# Shaping a minibinder for a viral methyltransferase

The target is a methyltransferase from a viral metagenome.

Target sequence: MPSIDLAFLLTLKDDITQYHCFIETGTYNGDTTFSIEPYFNTVYTIEFSEKYYRNTKNRYNGNKIQFILGDSSIVFNTLLPTLTDRCIFFLDGHWSCGDTGRSEKDCPLVEEITHINNLFRNDAIIIIDDYRVFGTDTWQNINKEHLLSILEKRITNMYHLDSECAKDDRLIIHIKKISE

Starting binder sequence: GMTEKELRKRVRFLLSKGKVKEANKATQKFLDENAPEYAERMAKILGMSPEEFLKKVKERLKQQ

The predicted pose of the binder on its target:
Amino acid sequence: MPSIDLAFLLTLKDDITQYHCFIETGTYNGDTTFSIEPYFNTVYTIEFSEKYYRNTKNRYNGNKIQFILGDSSIVFNTLLPTLTDRCIFFLDGHWSCGDTGRSEKDCPLVEEITHINNLFRNDAIIIIDDYRVFGTDTWQNINKEHLLSILEKRITNMYHLDSECAKDDRLIIHIKKISE
Amino acid sequence: GMTEKELRKRVRFLLSKGKVKEANKATQKFLDENAPEYAERMAKILGMSPEEFLKKVKERLKQQ
């Protein structure tokens, strides 16, 4: 049920345990959020739906997860400037046929990637789910080349991995910290 | 002042045109006009004072 877990994260990089902060878009019912929580110092999870936000937050009794109700395209604009640790970004709130509460034209992925590139200064790993829908009529403004061009000066690695839904359905991008 | 929803529309439009600096200015204006309420909410989540939150965000937005 969780989209990703520790076993998945361990495949991404040898020093993955040095990434102390996890940022998720699309909390939903918290399956991924709670699954990865033990392995990070801080987790930020952003949910657009007040229903999912409230229901999921109410089930949590720890102190590592910070639940944020809001639009990730705006939240990133003001959250990312405050973050200093290496981060893993799981961008999964853009799925139009999921329970995100967003319409097809409300996909925030370009904004999210732009904010990460411009406002987050450390090393990061970016995990983008639902690659199979990129460039379709529903998602006509979302394509891999565009996202990579935004991150061009920072990319150190890029590849695809399987999701539970499809082969090569996850786009994985590693970016380096900004010098100076 | 501008609402969060209005800011989202403005930022999305500007970014669709590649206008990152203009999007940052719009965010700066939003913070200047709505800072008490928004800053208090975000600062509480982030475990810092509203003043520290605004300083960090505004400094980063100007670096573009």

All structures and binding effects here are computed, not measured.

## Binder helix 1 and its neighbours

Is the E4K/F53W mutant predicted to bind more strongly than the starting design, our initial baseline?

Prediction: No, it appears to bind far more weakly. In the baseline, binder Glu4 only grazes target Ile74, while Phe53, on binder helix 3, rests against target Thr78 and Thr82. Tryptophan may be too bulky there, but the mutant cannot be placed reliably on the target, and neither substitution can be singled out.

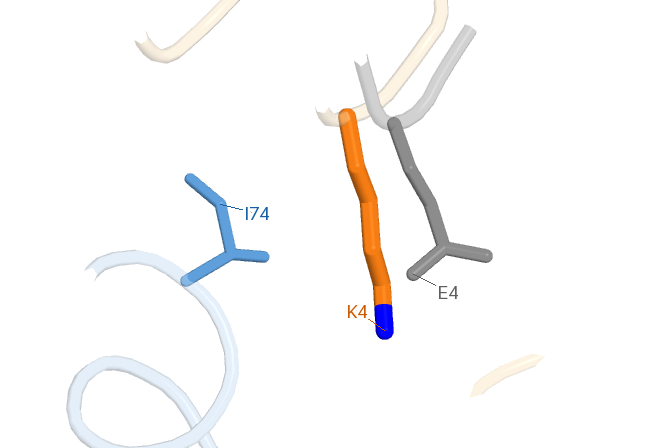
E4K is overlaid on the baseline pose near target Ile74, with the old side chain gray, the new one orange and target residues blue. These views use one predicted model apiece and draw its polar contacts as dashes; the text goes by what most predictions agree on, which may be fewer bonds.

What is the verdict on R12Q with M42L?

Prediction: Strongly detrimental. Binder Arg12 forms salt bridges with target Asp106 and Glu111 and hydrogen bonds to the backbone of Lys105 through Cys107. Binder Met42 lightly touches target Thr78 and Leu79. Neutral glutamine cannot keep the salt bridges, but without a dependable pose it is unclear whether that causes the drop.

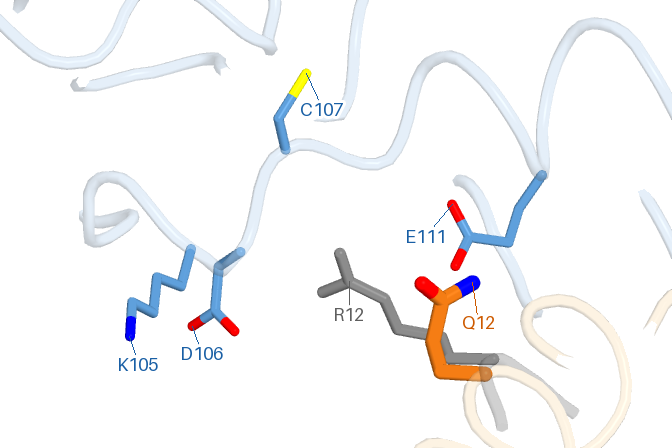
R12Q is overlaid on the baseline pose beside target Lys105, Asp106, Cys107 and Glu111.

## Binder helix 3 and the tail

Up, down or flat: where does binding go with R12H and R60M?

Prediction: Down. Histidine is shorter than binder Arg12 and mostly uncharged. Binder Arg60 lies against target Pro81, Leu119 and Arg121 and hydrogen bonds to the backbone of the first two, which a methionine side chain cannot do. The mutant's placement is uncertain, and either substitution could be responsible.

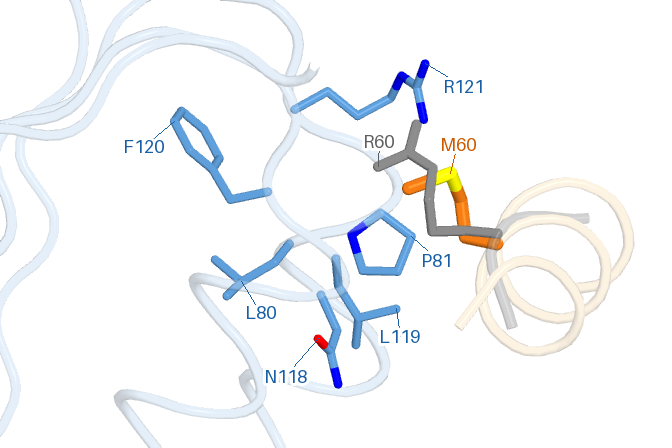
R60M is shown with target residues including Pro81, Leu119 and Arg121.

What happens to binding if we go with R60K and Q64K?

Prediction: It gets weaker. Lysine keeps the charge of binder Arg60 but lacks its branched tip, which may be what lets it bridge two backbone sites. Binder Gln64 touches target Asn118 and hydrogen bonds to its backbone. No trustworthy pose shows what either lysine does instead.

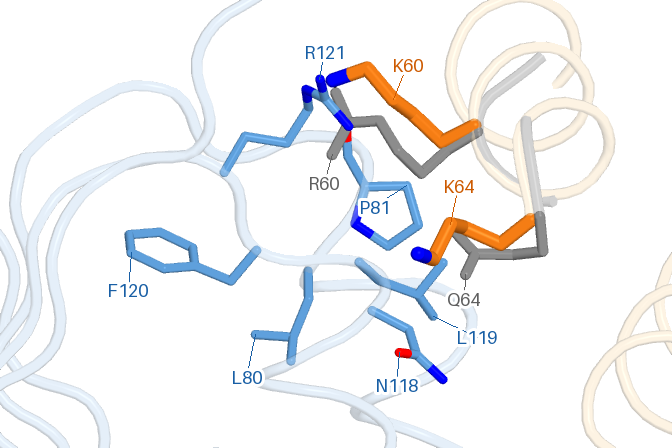
R60K and Q64K are shown near target Pro81, Asn118, Leu119 and Arg121.

How does predicted affinity change with L31M and L61F?

Prediction: It falls. Binder Leu31, on helix 2, just brushes target Thr78, and binder Leu61 sits against target Leu119. Both replacements remain hydrophobic, so shape may be the difficulty, though the mutant's contacts are too uncertain to tell.

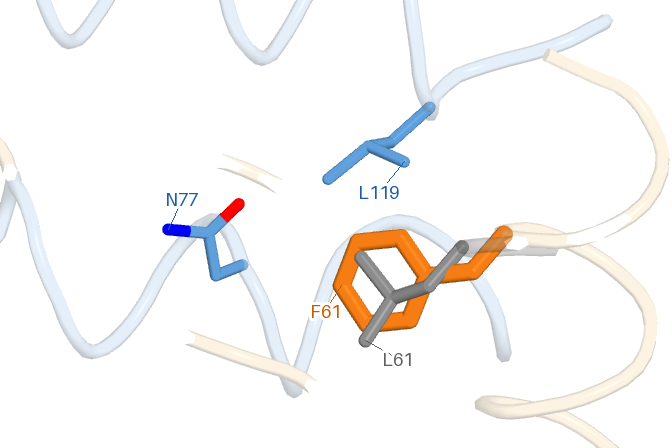
L61F is shown with target Asn77 and Leu119.

## The target's acidic patch and nearby surface

R8Y with Y38W would impair recognition of the target: true?

Prediction: True, recognition would be greatly impaired. Binder Arg8 forms salt bridges with target Asp71 and Asp106, which uncharged tyrosine cannot replace. Binder Tyr38 touches and hydrogen bonds to target Thr78, and tryptophan is larger and has no hydroxyl. Either loss could matter, and the mutant has no convincing placement.

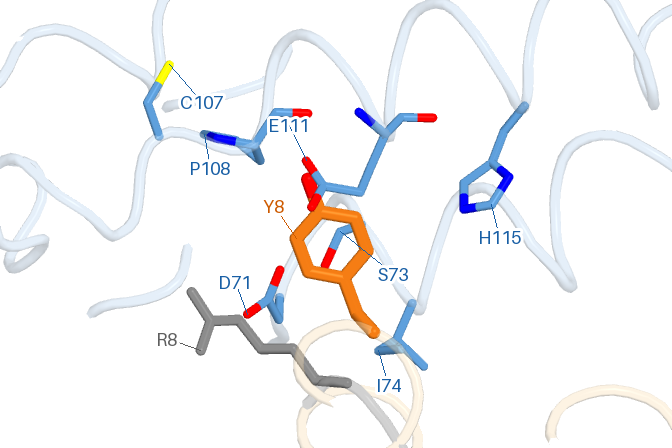
R8Y is overlaid on the baseline pose among target residues including Asp71, Ile74 and Glu111.

Is the R8K/F53L mutant predicted to bind the target more strongly?

Prediction: Yes, it appears to bind far more strongly, and it becomes the baseline. Binder Lys8 keeps both salt bridges to target Asp71 and Asp106. It gives up arginine's contact with target Ile74, but also escapes a close approach to the like-charged target Arg102. Binder Leu53 retains the contact with target Thr78 and loses Thr82.

Elsewhere, binder Tyr38, Met42 and Lys56 gain contacts with target Ile74, Thr78 and Pro81, respectively. A few others disappear, including the hydrogen bond from binder Thr27 to target Asn77. Less repulsion or a better seating of the helices could explain the gain, but the two substitutions cannot be credited separately.

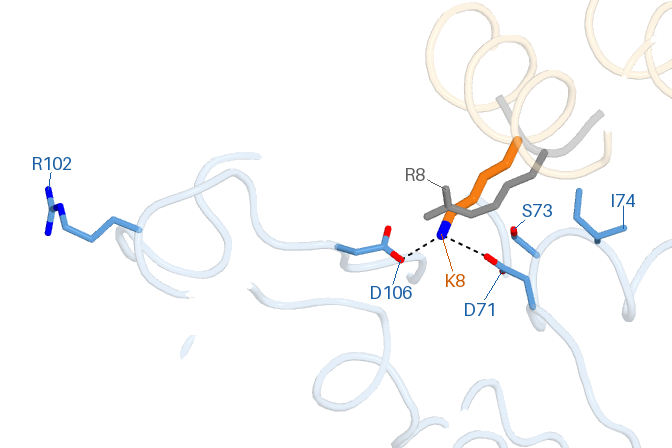
R8K is shown with target Asp71, Ser73, Ile74, Arg102 and Asp106.

What is the verdict on adding R12Q and I45S to this baseline?

Prediction: Strongly detrimental. Glutamine removes the charge that pairs binder Arg12 with target Asp106 and Glu111. Small, polar serine replaces binder Ile45, which makes a hydrophobic contact with target Ile68. Losing that contact is a plausible cost, but no reliable pose emerges and the two effects remain entangled.

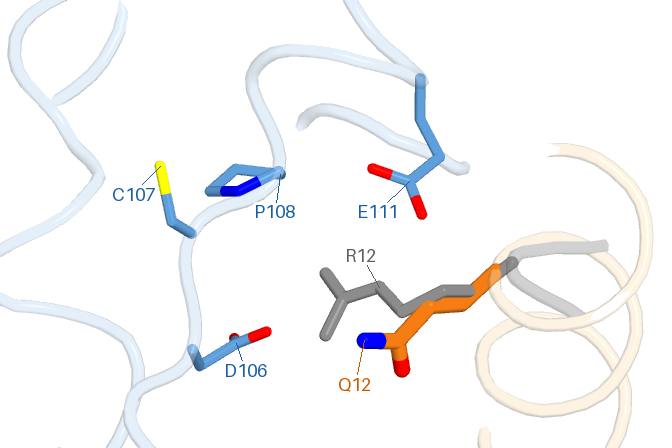
R12Q is overlaid on the baseline pose near target Asp106, Cys107, Pro108 and Glu111.

## The target's strands and the region around Asn118

Do R41E and L46F send binding up, send it down or leave it flat?

Prediction: Far down. Binder Arg41 hydrogen bonds to the backbone of target Leu69, whereas Glu41 finds no lasting partner. Binder Phe46 keeps leucine's contacts with target Tyr44 and Leu79 and adds Thr78 and Thr82, while binder Ile45 reaches target Gln66. More contact is therefore no guarantee of improvement: the lost hydrogen bond, the reversed charge or a crowded ring may outweigh it.

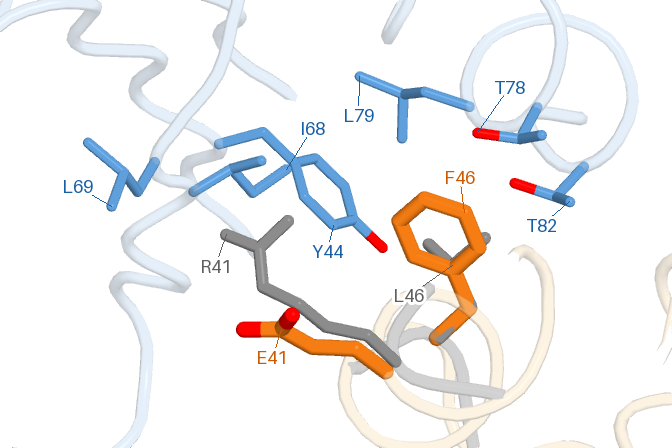
L46F and R41E are shown with target Tyr44, Ile68, Leu69, Thr78, Leu79 and Thr82.

What happens to binding with R60Y and Q64E?

Prediction: It gets much weaker. Binder Tyr60 still lies against target Pro81, Leu119 and Arg121 and removes the like-charge pairing with the last, but arginine's backbone hydrogen bonds are gone. Binder Glu64 loses glutamine's hold on target Asn118. Together, these changes suggest that hydrogen bonding here is worth more than relief from repulsion.

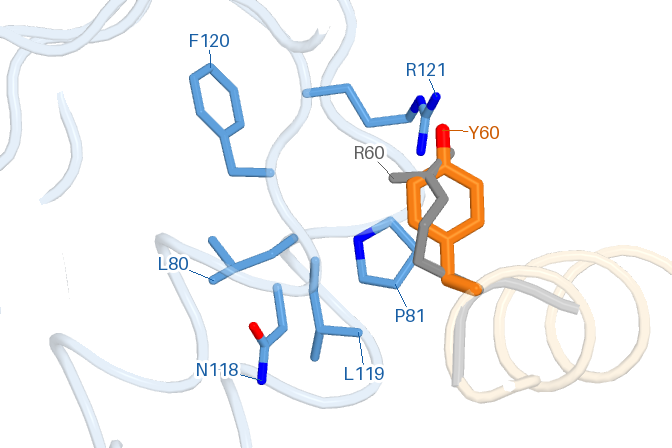
R60Y is shown beside target residues including Pro81, Leu119 and Arg121.

What change in predicted affinity follows from R41E and Q64L?

Prediction: It falls steeply. Binder Glu41 again loses the bond to target Leu69. Binder Leu64 touches target Asn118 but lacks glutamine's hydrogen bond. Extra contacts from binder Met42, Ile45 and Leu46 do not compensate. Both mutants containing R41E fare poorly, which casts suspicion on it without isolating it.

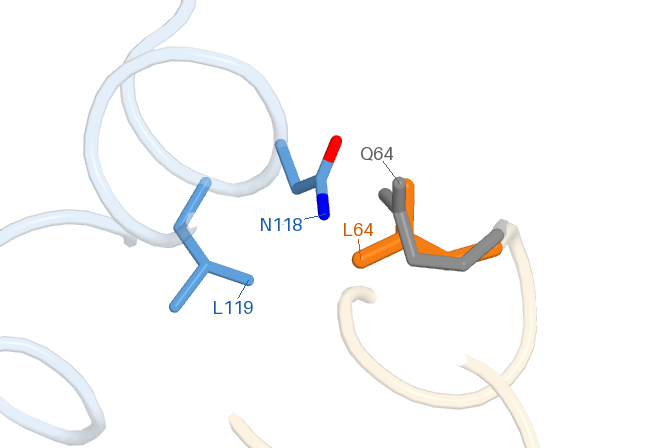
Q64L is shown with target Asn118 and Leu119.

## The contact face of binder helix 1

K8E with L61V would impair recognition of the target: true?

Prediction: True, and severely. Binder Glu8 puts a negative charge beside target Asp71 and Asp106, where lysine forms salt bridges. Binder Val61 loses leucine's faint contacts with target Asn77 and Leu119, and the hydrogen bond from binder Gln64 to target Asn118 also goes. Turning attraction into repulsion is the likeliest cause, although L61V may contribute.

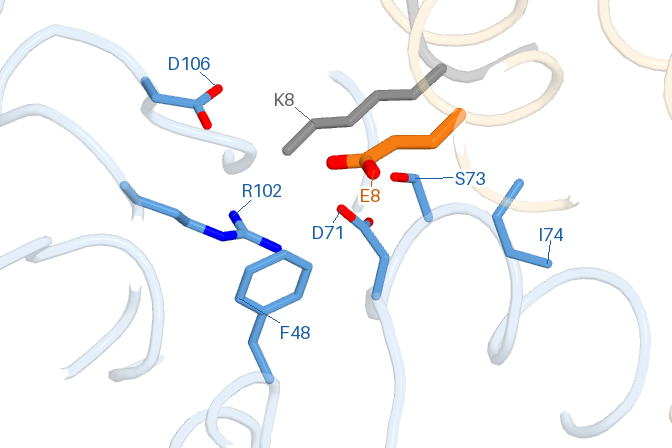
K8E is shown among target residues including Asp71, Ile74, Arg102 and Asp106.

Is the V11L/R12A mutant predicted to bind more strongly?

Prediction: Yes, it appears to, and it becomes the baseline. Binder Val11 only grazes target Glu111, while the longer Leu11 also brushes Ser73, Ile74, Asn77 and His115. Binder Ala12 gives up the salt bridges to target Asp106 and Glu111. Binder Thr27 regains its hydrogen bond to target Asn77, and binder Leu53 eases away from target Thr78.

These contacts do not clearly explain the gain, though helix 1 may fit better overall. The Arg12 salt bridges are evidently dispensable alongside Leu11, so the earlier losses with R12Q and R12H may stem from their partner substitutions.

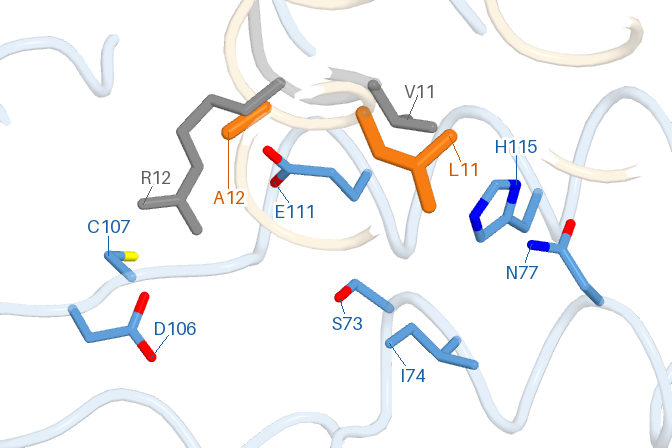
R12A and V11L are shown with target residues including Ile74, Asn77, Asp106, Glu111 and His115.

## The surface around target Thr78

What is the verdict on L53P with V57I?

Prediction: Strongly detrimental. Binder Leu53 now makes only slight contact with target Thr78 and Thr82, while binder Val57 nestles against target Thr78 and Pro81. Proline may distort helix 3, and isoleucine may crowd the interface. Both explanations are inferences, since the mutant has no dependable pose.

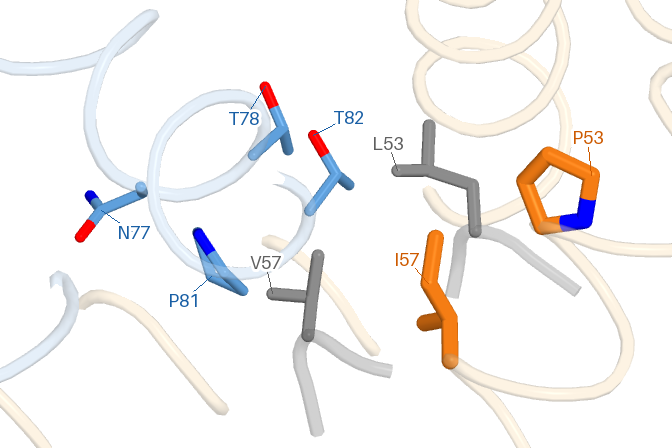
V57I and L53P are overlaid on the baseline pose with target Asn77, Thr78, Pro81 and Thr82.

Up, down or flat: how do Y38M and I45S affect binding?

Prediction: Far down. Binder Tyr38 lies against target Ile74 and Thr78, hydrogen bonding to Thr78 and to the Ile74 backbone. Binder Ile45 covers target Gln66 and Ile68. Methionine lacks the ring and hydroxyl, and serine offers little hydrophobic surface, so helix 2 may lose two anchors. The mutant's own contacts remain uncertain.

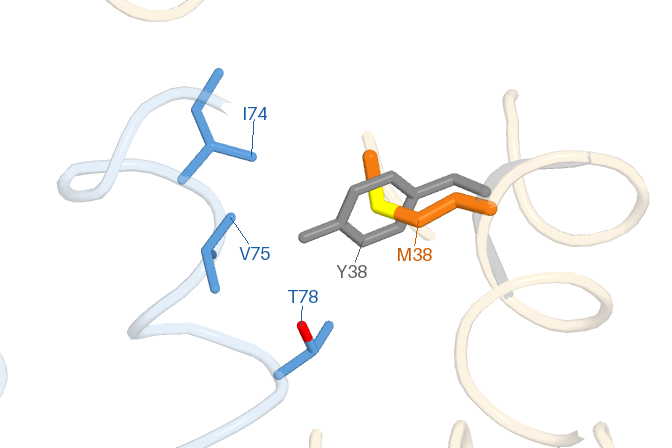
Y38M is overlaid on the baseline pose beside target Ile74, Val75 and Thr78.

## The whole interface

The best design carries R8K, V11L, R12A and F53L. It is predicted to bind far better than the start, with a confidently modelled interface.

Final binder sequence: GMTEKELKKRLAFLLSKGKVKEANKATQKFLDENAPEYAERMAKILGMSPEELLKKVKERLKQQ

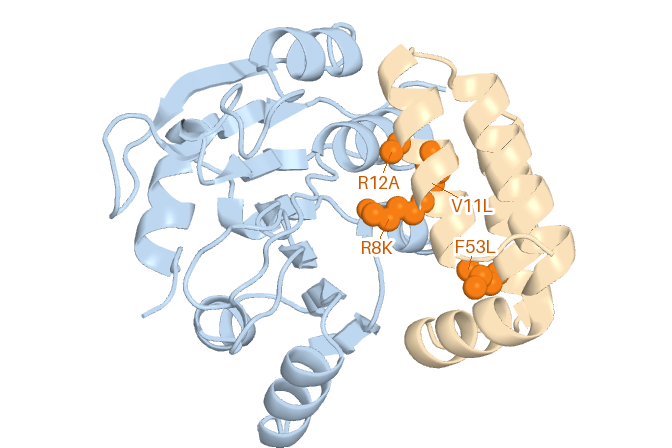
The final complex shows the target in pale blue and the binder in pale orange, with side chains that differ from the start as orange spheres.

What does this target want from a binder?

Because every mutant pairs two substitutions, individual preferences are inferred. On binder helix 1, the predictions favor lysine at position 8, facing target Asp71 and Asp106, and Leu11 together with a small Ala12. Binder Leu7 and Leu15, never varied, supply contacts with target Ile74 and with Glu111 and Thr114, respectively.

On binder helix 2, they favor keeping Tyr38 for its ring and hydroxyl at target Ile74 and Thr78, and Arg41 as a hydrogen bond donor to target Leu69. Aliphatic side chains at binder positions 45 and 46 suit target Ile68, Tyr44 and Leu79. On binder helix 3, they favor Leu53, a compact Val57, and Arg60 reaching the backbone of target Pro81 and Leu119.

The predictions argue against negative charge at binder positions 8 and 41, serine at 45, proline in helix 3, and larger aromatic replacements at 38, 46, 53 and 61. They also discourage giving up hydrogen bonds to the target's backbone for extra packing alone.